Variants of a nanobody against an HPt domain protein

The surface covered by the binder was a mostly helical face of the target, an HPt domain-containing protein from Dubosiella newyorkensis. HPt domains typically pass phosphoryl groups along bacterial signalling pathways. One part of the face ran from Ile36 to Gln49, with Lys51 in a loop just beyond, and the other ran from Val95 to Gln110. Greasy side chains (Ile36, Phe41, Ile48, Val95, Leu96, Phe98, Val102) lay among polar and acidic ones (Asp37, Gln45, Gln49, Glu99, Glu106). A binder there needed hydrophobic side chains for the first group and polar or positively charged partners for the second.

Target sequence: MYTLKDCFKELGGSYEEVRKRLPSDKMIVKFLKKFIDDPSFASLQEAIQNKDREQAFLAAHTLKGVCQNLGMHDLYMQANQLSDLLRHEWDEQGVLVFEETVPVYERAIQAIEKI

The binder was a nanobody, which met this face with its three variable loops, CDR1, CDR2 and CDR3. Both chains are numbered sequentially from the first residue shown.

Starting nanobody: QVQLQESGGGLVQAGGSLRLSCAVSGSGILILKTDWYRQAPGKQRELVASLSLAGRTNYADSVKGRFTITRDNAKNTVYLQMNSLKPEDTAVYYCHANVLISGRGGRTQDYWGQGTQVTVSS

This is the structural model for those sequences.
């Protein structure tokens, strides 16, 4: 049986920490399921494809905030690194970090889909 | 829908050169990695060259210094420049791509071309 605690373990976060901020398991499930529809990762993908620094930074920064609020630590760390790298100028290392972010995002989506 | 189409194979004398092309079609995609594989009759399919989104390359030892993988992002096309060809390079060459498809929850998928024959005569 797959629990919210199992889900947060796969996300690299803490169920207990998120439960302090969100009043019920039902609310946590609702927000995690809603993350599947969050446009930030798709916006980031488009911006990377177009080498659009400003759009990539804004998308990464938004994704970072969403992941922080939902306790998705592993994805938060990737988004934070991208946000920092692309804040002021285009840095090709951001493409490498984005490549690393893809499997982390996939794992997050897959974990959320199981609950 | 994503499709890979290879071209550029054929018959060439030992010491010659060929350039293979792999055109990737589809909308809302980002190509994360492309690879060239080859398979000679009676042998296992082997990785020849790979190219990541960030531009990192990897080559099989048997082709290092002779083969070069490159990409034209405007055409969504990957190339394999094959120089100093040897009879042992004779094989069907396959293009492979790992692709991130927008709007599918950020999921990746693998696609293969149909293959193109390269024959190197002695």
């Amino acid at each position: 049986m797959y629990t919210l605690k199992d889900c947060f373990k796969e996300l690299g976060g803490s169920y207990e920490e998120v439960r302090k901020r969100l009043p019920s398991d039902k609310m946590i499930v609702k927000f995690l399921k809603k993350f599947i529809d969050d446009p930030s990762f798709a916006s980031l993908q488009e911006a990377i494809q177009n080498k659009d620094r400003e759009q990539a930074f804004l998308a990464a920064h938004t994704l970072k905030g969403v992941c922080q609020n939902l306790g998705m630590h592993d994805l938060y760390m990737q988004a934070n690194q991208l946000s920092d790298l692309l804040r002021h100028e285009w840095d090709e290392q951001g493409v490498l970090v984005f490549e690393e972010t893809v499997p982390v995002y996939e794992r997050a989506i897959q974990a959320i889909e199981k609950i | 829908q994503v499709q890979l189409q290879e071209s550029g194979g054929g018959l060439v004398q030992a010491g010659g050169s060929l350039r293979l092309s792999c055109a990737v079609s589809g909308s809302g995609i980002l190509i994360l990695k492309t690879d060239w594989y080859r398979q000679a009759p009676g042998k296992q399919r082997e990785l020849v060259a790979s190219l990541s989104l960030a531009g990192r390359t990897n080559y099989a030892d048997s082709v290092k210094g002779r083969f070069t993988i490159t990409r034209d992002n405007a055409k969504n096309t990957v190339y394999l420049q094959m120089n100093s060809l040897k009879p042992e390079d004779t094989a069907v060459y396959y293009c492979h791509a790992n692709v991130l498809i927008s709007g599918r929850g950020g999921r990746t998928q693998d696609y293969w071309g149909q293959g193109t024959q390269v024959t190197v005569s002695s």

Every effect reported here rests on an interface score from a structure prediction model; the structures were computed too, and nothing was measured in a laboratory.

The first variant combined L32R in CDR1 with S52N and L53V in CDR2. In the starting design, the binder's Leu32 rested against the target's Val102, and Ser52 only brushed Glu99. Leu53 lay against Val95 and Glu99, and its backbone also hydrogen-bonded to Glu99. The variant was far inferior by the score, so the starting design remained the current lead. The model could not place the new side chains with confidence. A likely factor was the charged arginine, a poor match for Val102, but the three edits were not separated.

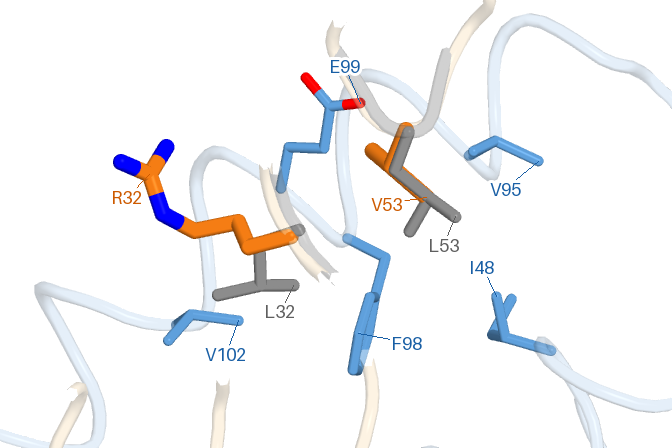
Close-up of L32R and L53V, with the variant laid onto the earlier design's pose: old side chains gray, new ones orange, and target residues Ile48, Val95, Phe98, Glu99 and Val102 blue. These views use one predicted model apiece and draw its polar contacts as dashes; the discussion ignores those that don't recur across predictions.

The next variant carried A54Q and R56T in CDR2 and G106T in CDR3. The binder's Ala54 sat against the target's Leu96 and made a backbone hydrogen bond to Glu99. Arg56 also lay along Leu96, while Gly106 came only lightly near Tyr105. The combination was predicted to impair binding severely, and the current lead stood. No reliable placement emerged for any of the three new residues. Glutamine is much bulkier than alanine and may have crowded the spot beside Leu96, though the other two edits could have contributed as much.

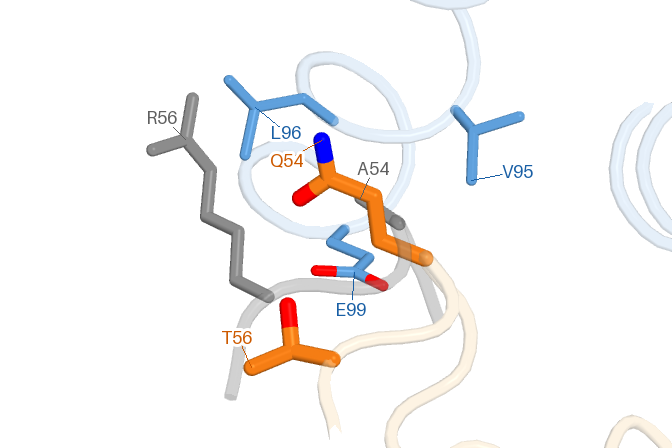
Close-up of A54Q and R56T, with target residues Val95, Leu96 and Glu99.

Another variant joined S52G and A54G in CDR2 to G105L in CDR3. Ser52 grazed Glu99, Ala54 had the Leu96 and Glu99 contacts already described, and Gly105 skimmed the target's Tyr105 and Ile109. By the score this variant was inferior by a wide margin, and it was not carried forward. Again the model settled on no dependable interface. Glycine has no side chain with which to replace alanine's small hydrophobic contact on Leu96, which may have mattered, but the bulky leucine at 105 was an equally plausible culprit.

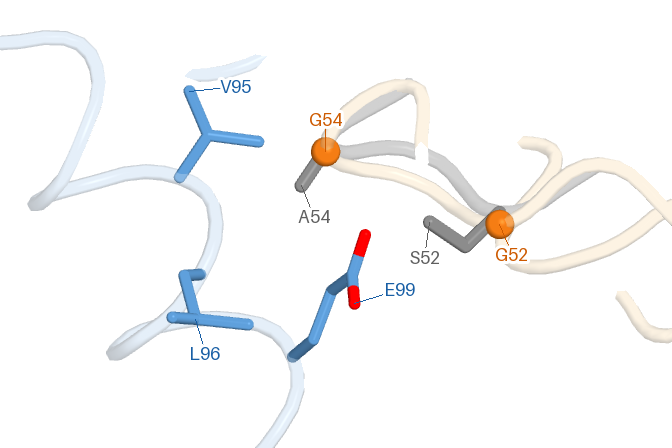
Close-up of S52G and A54G, with the variant laid onto the earlier design's pose and target residues Val95, Leu96 and Glu99 drawn.

L53H was then tried as a single edit. It replaced the CDR2 leucine that lay against Val95 and Glu99 and hydrogen-bonded to Glu99 through its backbone. The change was predicted to diminish binding greatly, and Leu53 was retained in the current lead. The histidine had no trustworthy position in the model. Because the edit stood alone, the loss belonged to it. Histidine is more polar than leucine, and so probably suited the greasy contact with Val95 less well.

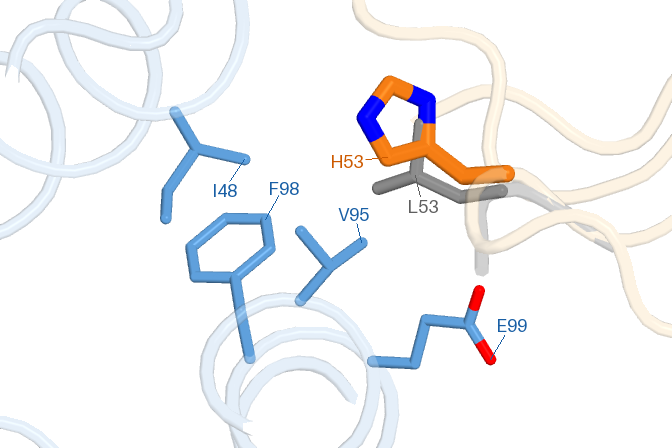
Close-up of L53H, with the variant laid onto the earlier design's pose and target residues Ile48, Val95, Phe98 and Glu99 drawn.

K33E reversed a charge in CDR1. The binder's Lys33 had no lasting contact with the target. The score was essentially unchanged, and the current lead was kept. Glu33 did not acquire a stable contact either, so the position probably lay too far from the target for its charge to matter much.

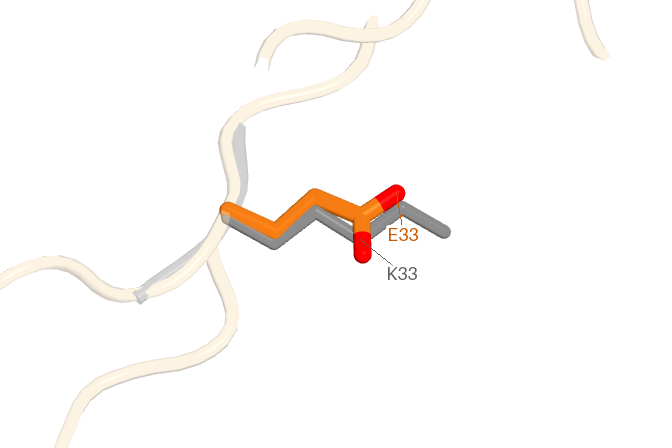
Close-up of K33E, where no target residue is close enough to be drawn.

R56N, also a single edit, changed the CDR2 arginine whose side chain lay along the target's Leu96. This variant was inferior by the score, a clear loss though not among the severest, and Arg56 stayed. Asn56 could not be placed confidently. Asparagine is shorter than arginine and carries no charge, so it probably could not replace the longer side chain's contact with Leu96.

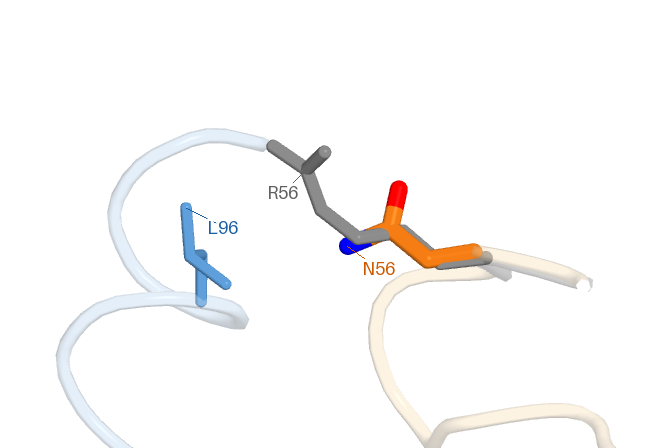
Close-up of R56N, with target residue Leu96.

S52T made a small change in CDR2. Ser52 had touched the target's Glu99 only lightly. The edit was predicted to improve binding, and the variant became the current lead, with Thr52 carried forward. The new threonine still made only a glancing contact with Glu99. It keeps serine's hydroxyl and adds a methyl group, but the listed contacts do not explain the gain.

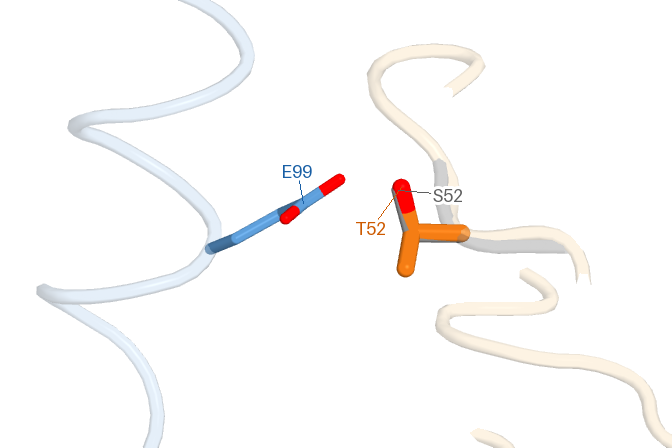
Close-up of S52T, with target residue Glu99.

With Thr52 in place, a CDR3 variant combined R104K, G105L and R107V. The binder's Arg104 lay against the target's Ile36 and formed a salt bridge with Asp37. Gly105 skimmed Ile36, Tyr105 and Ile109, and Arg107 passed close to Glu106 and Glu113. Together the edits were predicted to impair binding, and the current lead did not change. Lys104 lost its steady contact with the target, Leu105 settled against Ile36, and Val107 only grazed Glu106. The new hydrophobic contact apparently did not make up for the lost salt bridge to Asp37, although the trial could not assign the loss to one edit.

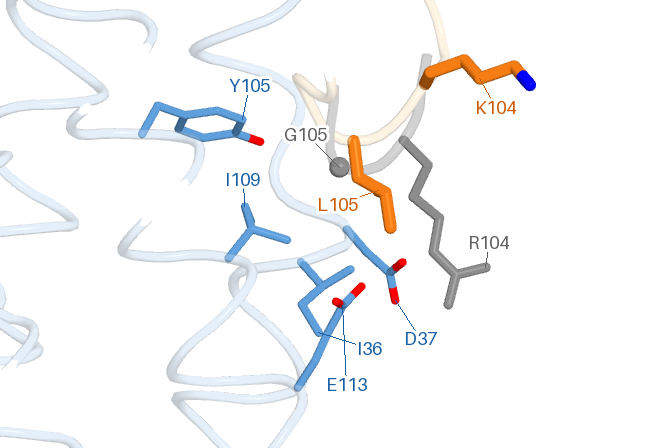
Close-up of R104K and G105L, with target residues Ile36, Asp37, Tyr105, Ile109 and Glu113.

The following variant held G28S and L30R in CDR1 and G105A in CDR3. The binder's Gly28 brushed the target's Gln45, Leu30 nestled against Gln45, Gln49 and Phe98, and Gly105 stayed near Ile36, Tyr105 and Ile109. The result was far inferior by the score, and none of the edits was kept. All three replacements lacked a confident placement. Putting a charged arginine where leucine had met Phe98 was a probable handicap, but its share was not isolated.

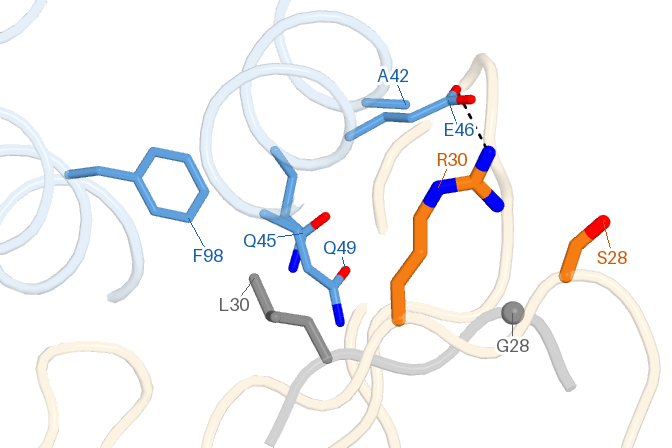
Close-up of G28S and L30R, with target residues Ala42, Gln45, Glu46, Gln49 and Phe98.

L53F returned to the CDR2 leucine, which in the current lead touched Val95, Phe98 and Glu99 and kept its backbone hydrogen bond to Glu99. This single edit was predicted to diminish binding strongly, so leucine stayed at 53. Phe53 had no confident position. Phenylalanine is hydrophobic like leucine but larger and aromatic, which suggests that this site depended on size and shape as well as greasiness.

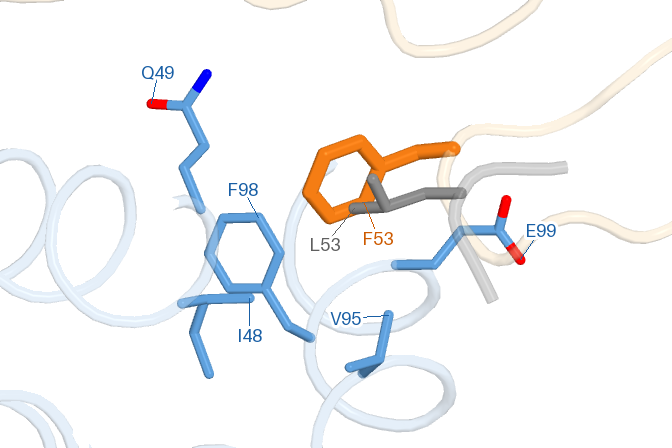
Close-up of L53F, with target residues Ile48, Gln49, Val95, Phe98 and Glu99.

G106S gave a side chain to a CDR3 glycine that had merely brushed the target's Tyr105. The edit was predicted to boost binding, and the current lead now carried Ser106 along with Thr52. Ser106 rested against the target's Phe41. Glycine has no side chain to offer, so the added contact from a small one was a reasonable explanation for the gain.

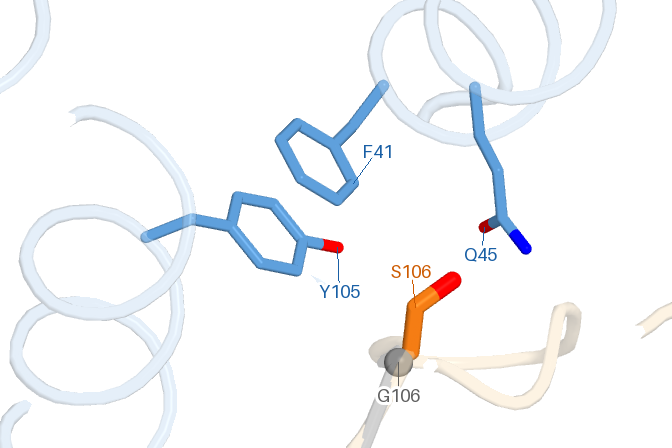
Close-up of G106S, with target residues Phe41, Gln45 and Tyr105.

I29L in CDR1, A54K in CDR2 and R107Y in CDR3 were tried together. Ile29 made a backbone hydrogen bond to the target's Gln49. Ala54 touched Leu96 and hydrogen-bonded to Glu99 through its backbone, and Arg107 now formed a salt bridge with Glu113. The variant was inferior by the score, and the current lead was retained. Leu29 and Lys54 both kept their backbone hydrogen bonds, and Lys54 even spread over Val95 as well as Leu96. Tyr107, however, only grazed Glu106. Losing the charge pairing with Glu113 may have contributed, but the edits were not tested apart.

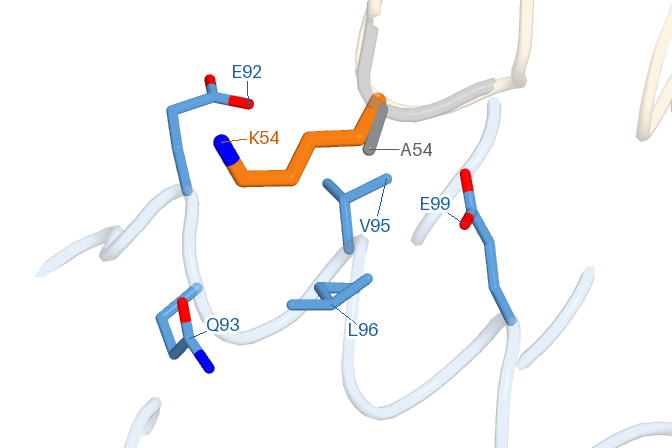
Close-up of A54K, with target residues Glu92, Gln93, Val95, Leu96 and Glu99.

I101V trimmed a CDR3 side chain that came only lightly against the target's Gln45. The score hardly moved, and Ile101 remained in the current lead. Val101 made the same faint contact. The two residues are both hydrophobic and close in size, which fits the lack of a clear effect.

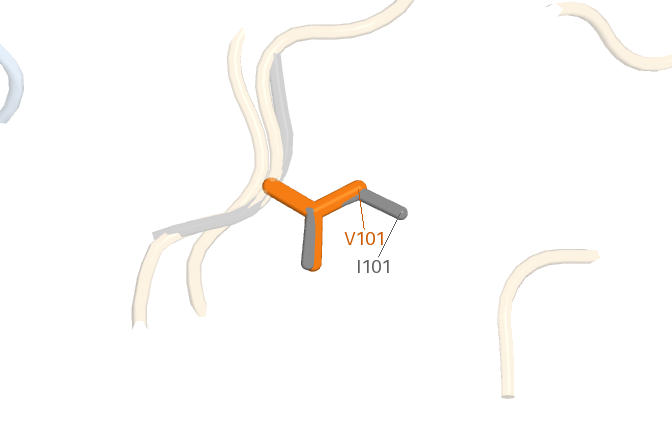
Close-up of I101V, where no target residue is close enough to be drawn.

Another CDR3 variant combined L100P, G105V and T108S. Leu100 reached Phe41, Gln45, Phe98 and Val102 on the target and made a backbone hydrogen bond to Gln45. Gly105 shared a backbone-to-backbone hydrogen bond with Ile36, and Thr108 contacted Glu106 through hydrogen bonds from both its backbone and its side chain. The variant was predicted to impair binding severely and was set aside. None of the new residues could be placed reliably. Proline is rigid and lacks leucine's flexible hydrophobic side chain, so it was a likely contributor, though not a proven sole cause.

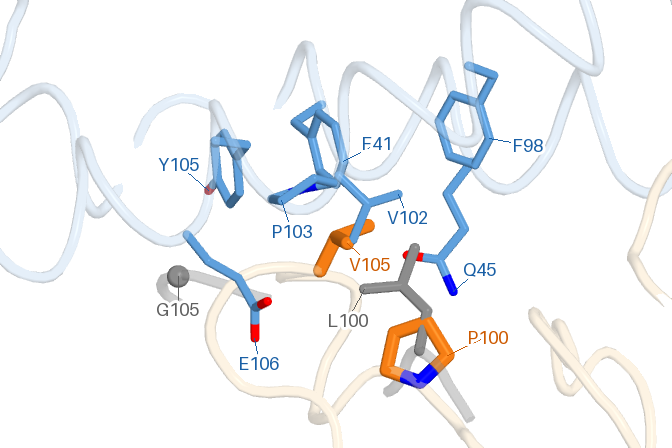
Close-up of L100P and G105V, with the variant laid onto the earlier design's pose and target residues Phe41, Gln45, Phe98, Val102, Pro103, Tyr105 and Glu106 drawn.

G28A and L32K in CDR1 were then paired with I101V in CDR3. Gly28 and Ile101 each brushed the target's Gln45, and Leu32 lay against Val102. By the score the combination was far inferior, and the current lead stood. The model placed the binder differently: Lys32 formed a salt bridge with Glu106, while Ala28 and Val101 had no lasting contact. The new salt bridge evidently did not compensate for the altered arrangement. I101V alone had made little difference, but G28A and L32K were not separated.

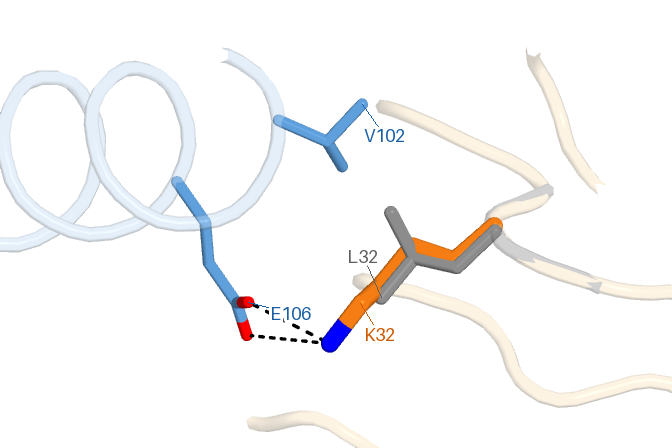
Close-up of L32K, with the old binder laid onto the new pose and target residues Val102 and Glu106 drawn.

I101V appeared again, now with Q109Y and D110N, also in CDR3. Ile101 still only grazed Gln45, and neither Gln109 nor Asp110 had a steady contact with the target. The variant was superior by the score and became the current lead, with all three edits carried forward. Val101 kept its light touch, and Tyr109 and Asn110 still made no steady contact. Elsewhere, Gly28 gained a backbone hydrogen bond to Gln45 while Ile29 lost its own to Gln49. These contacts do not clearly explain the gain. Since I101V alone had been nearly neutral, the benefit seemed to need one or both of the other edits.

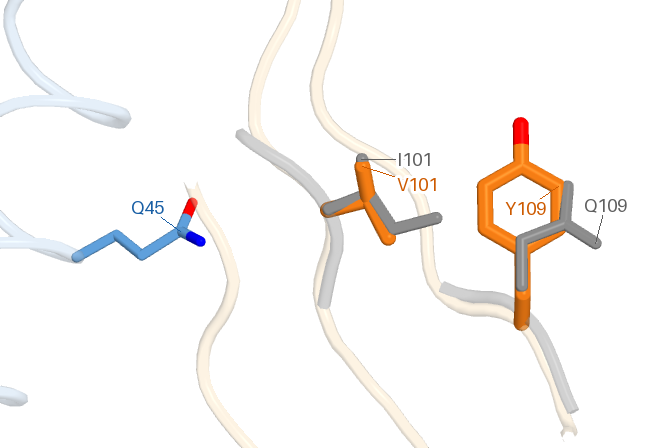
Close-up of I101V and Q109Y, with target residue Gln45.

This was the best design overall, predicted to bind far better than the starting nanobody. It carried S52T, I101V, G106S, Q109Y and D110N, and its modelled interface was confident.

Final nanobody: QVQLQESGGGLVQAGGSLRLSCAVSGSGILILKTDWYRQAPGKQRELVASLTLAGRTNYADSVKGRFTITRDNAKNTVYLQMNSLKPEDTAVYYCHANVLVSGRGSRTYNYWGQGTQVTVSS

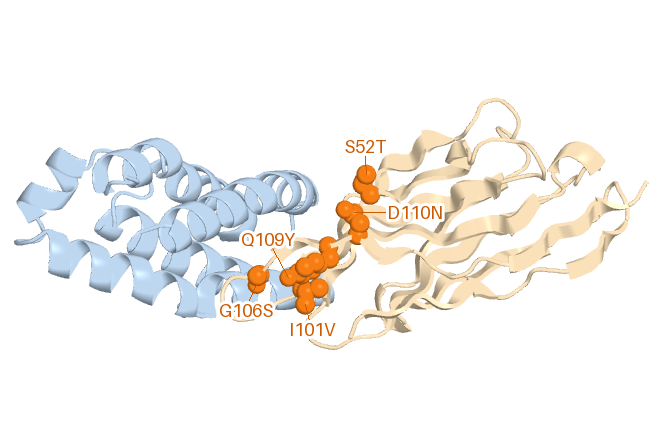
The whole final complex, with the target pale blue, the binder pale orange, and the side chains that differ from the start shown as orange spheres.

Taken together, the predictions favor a binder with a hydrophobic core flanked by polar and positively charged contacts. Leucines at binder positions 30, 32, 53 and 100 formed that core, against target residues such as Phe41, Val95, Phe98 and Val102. The case was firmest at 53, where histidine and phenylalanine each failed alone and valine failed within a group. Arginine at 30, arginine or lysine at 32 and proline at 100 also look best avoided, although each was tried only alongside other edits.

Around the core, Arg56 was worth keeping: asparagine alone was worse, and in the final model the arginine paired with Glu99. Arg104 paired with Asp37, and lysine there lost contact within a losing group. Arg107 could reach Glu113, and both groups that replaced it lost. Thr108 suited Glu106, though its serine replacement was never tested alone.

Small residues also had a place. Alanine at 54 and glycine at 105 appear sensible defaults, since every group that changed them lost, but no trial isolated either. Threonine was favored at 52 and serine at 106. Positions 33 and 101 tolerated the single changes tried, while tyrosine at 109 and asparagine at 110 came with a gain whose source remains unclear.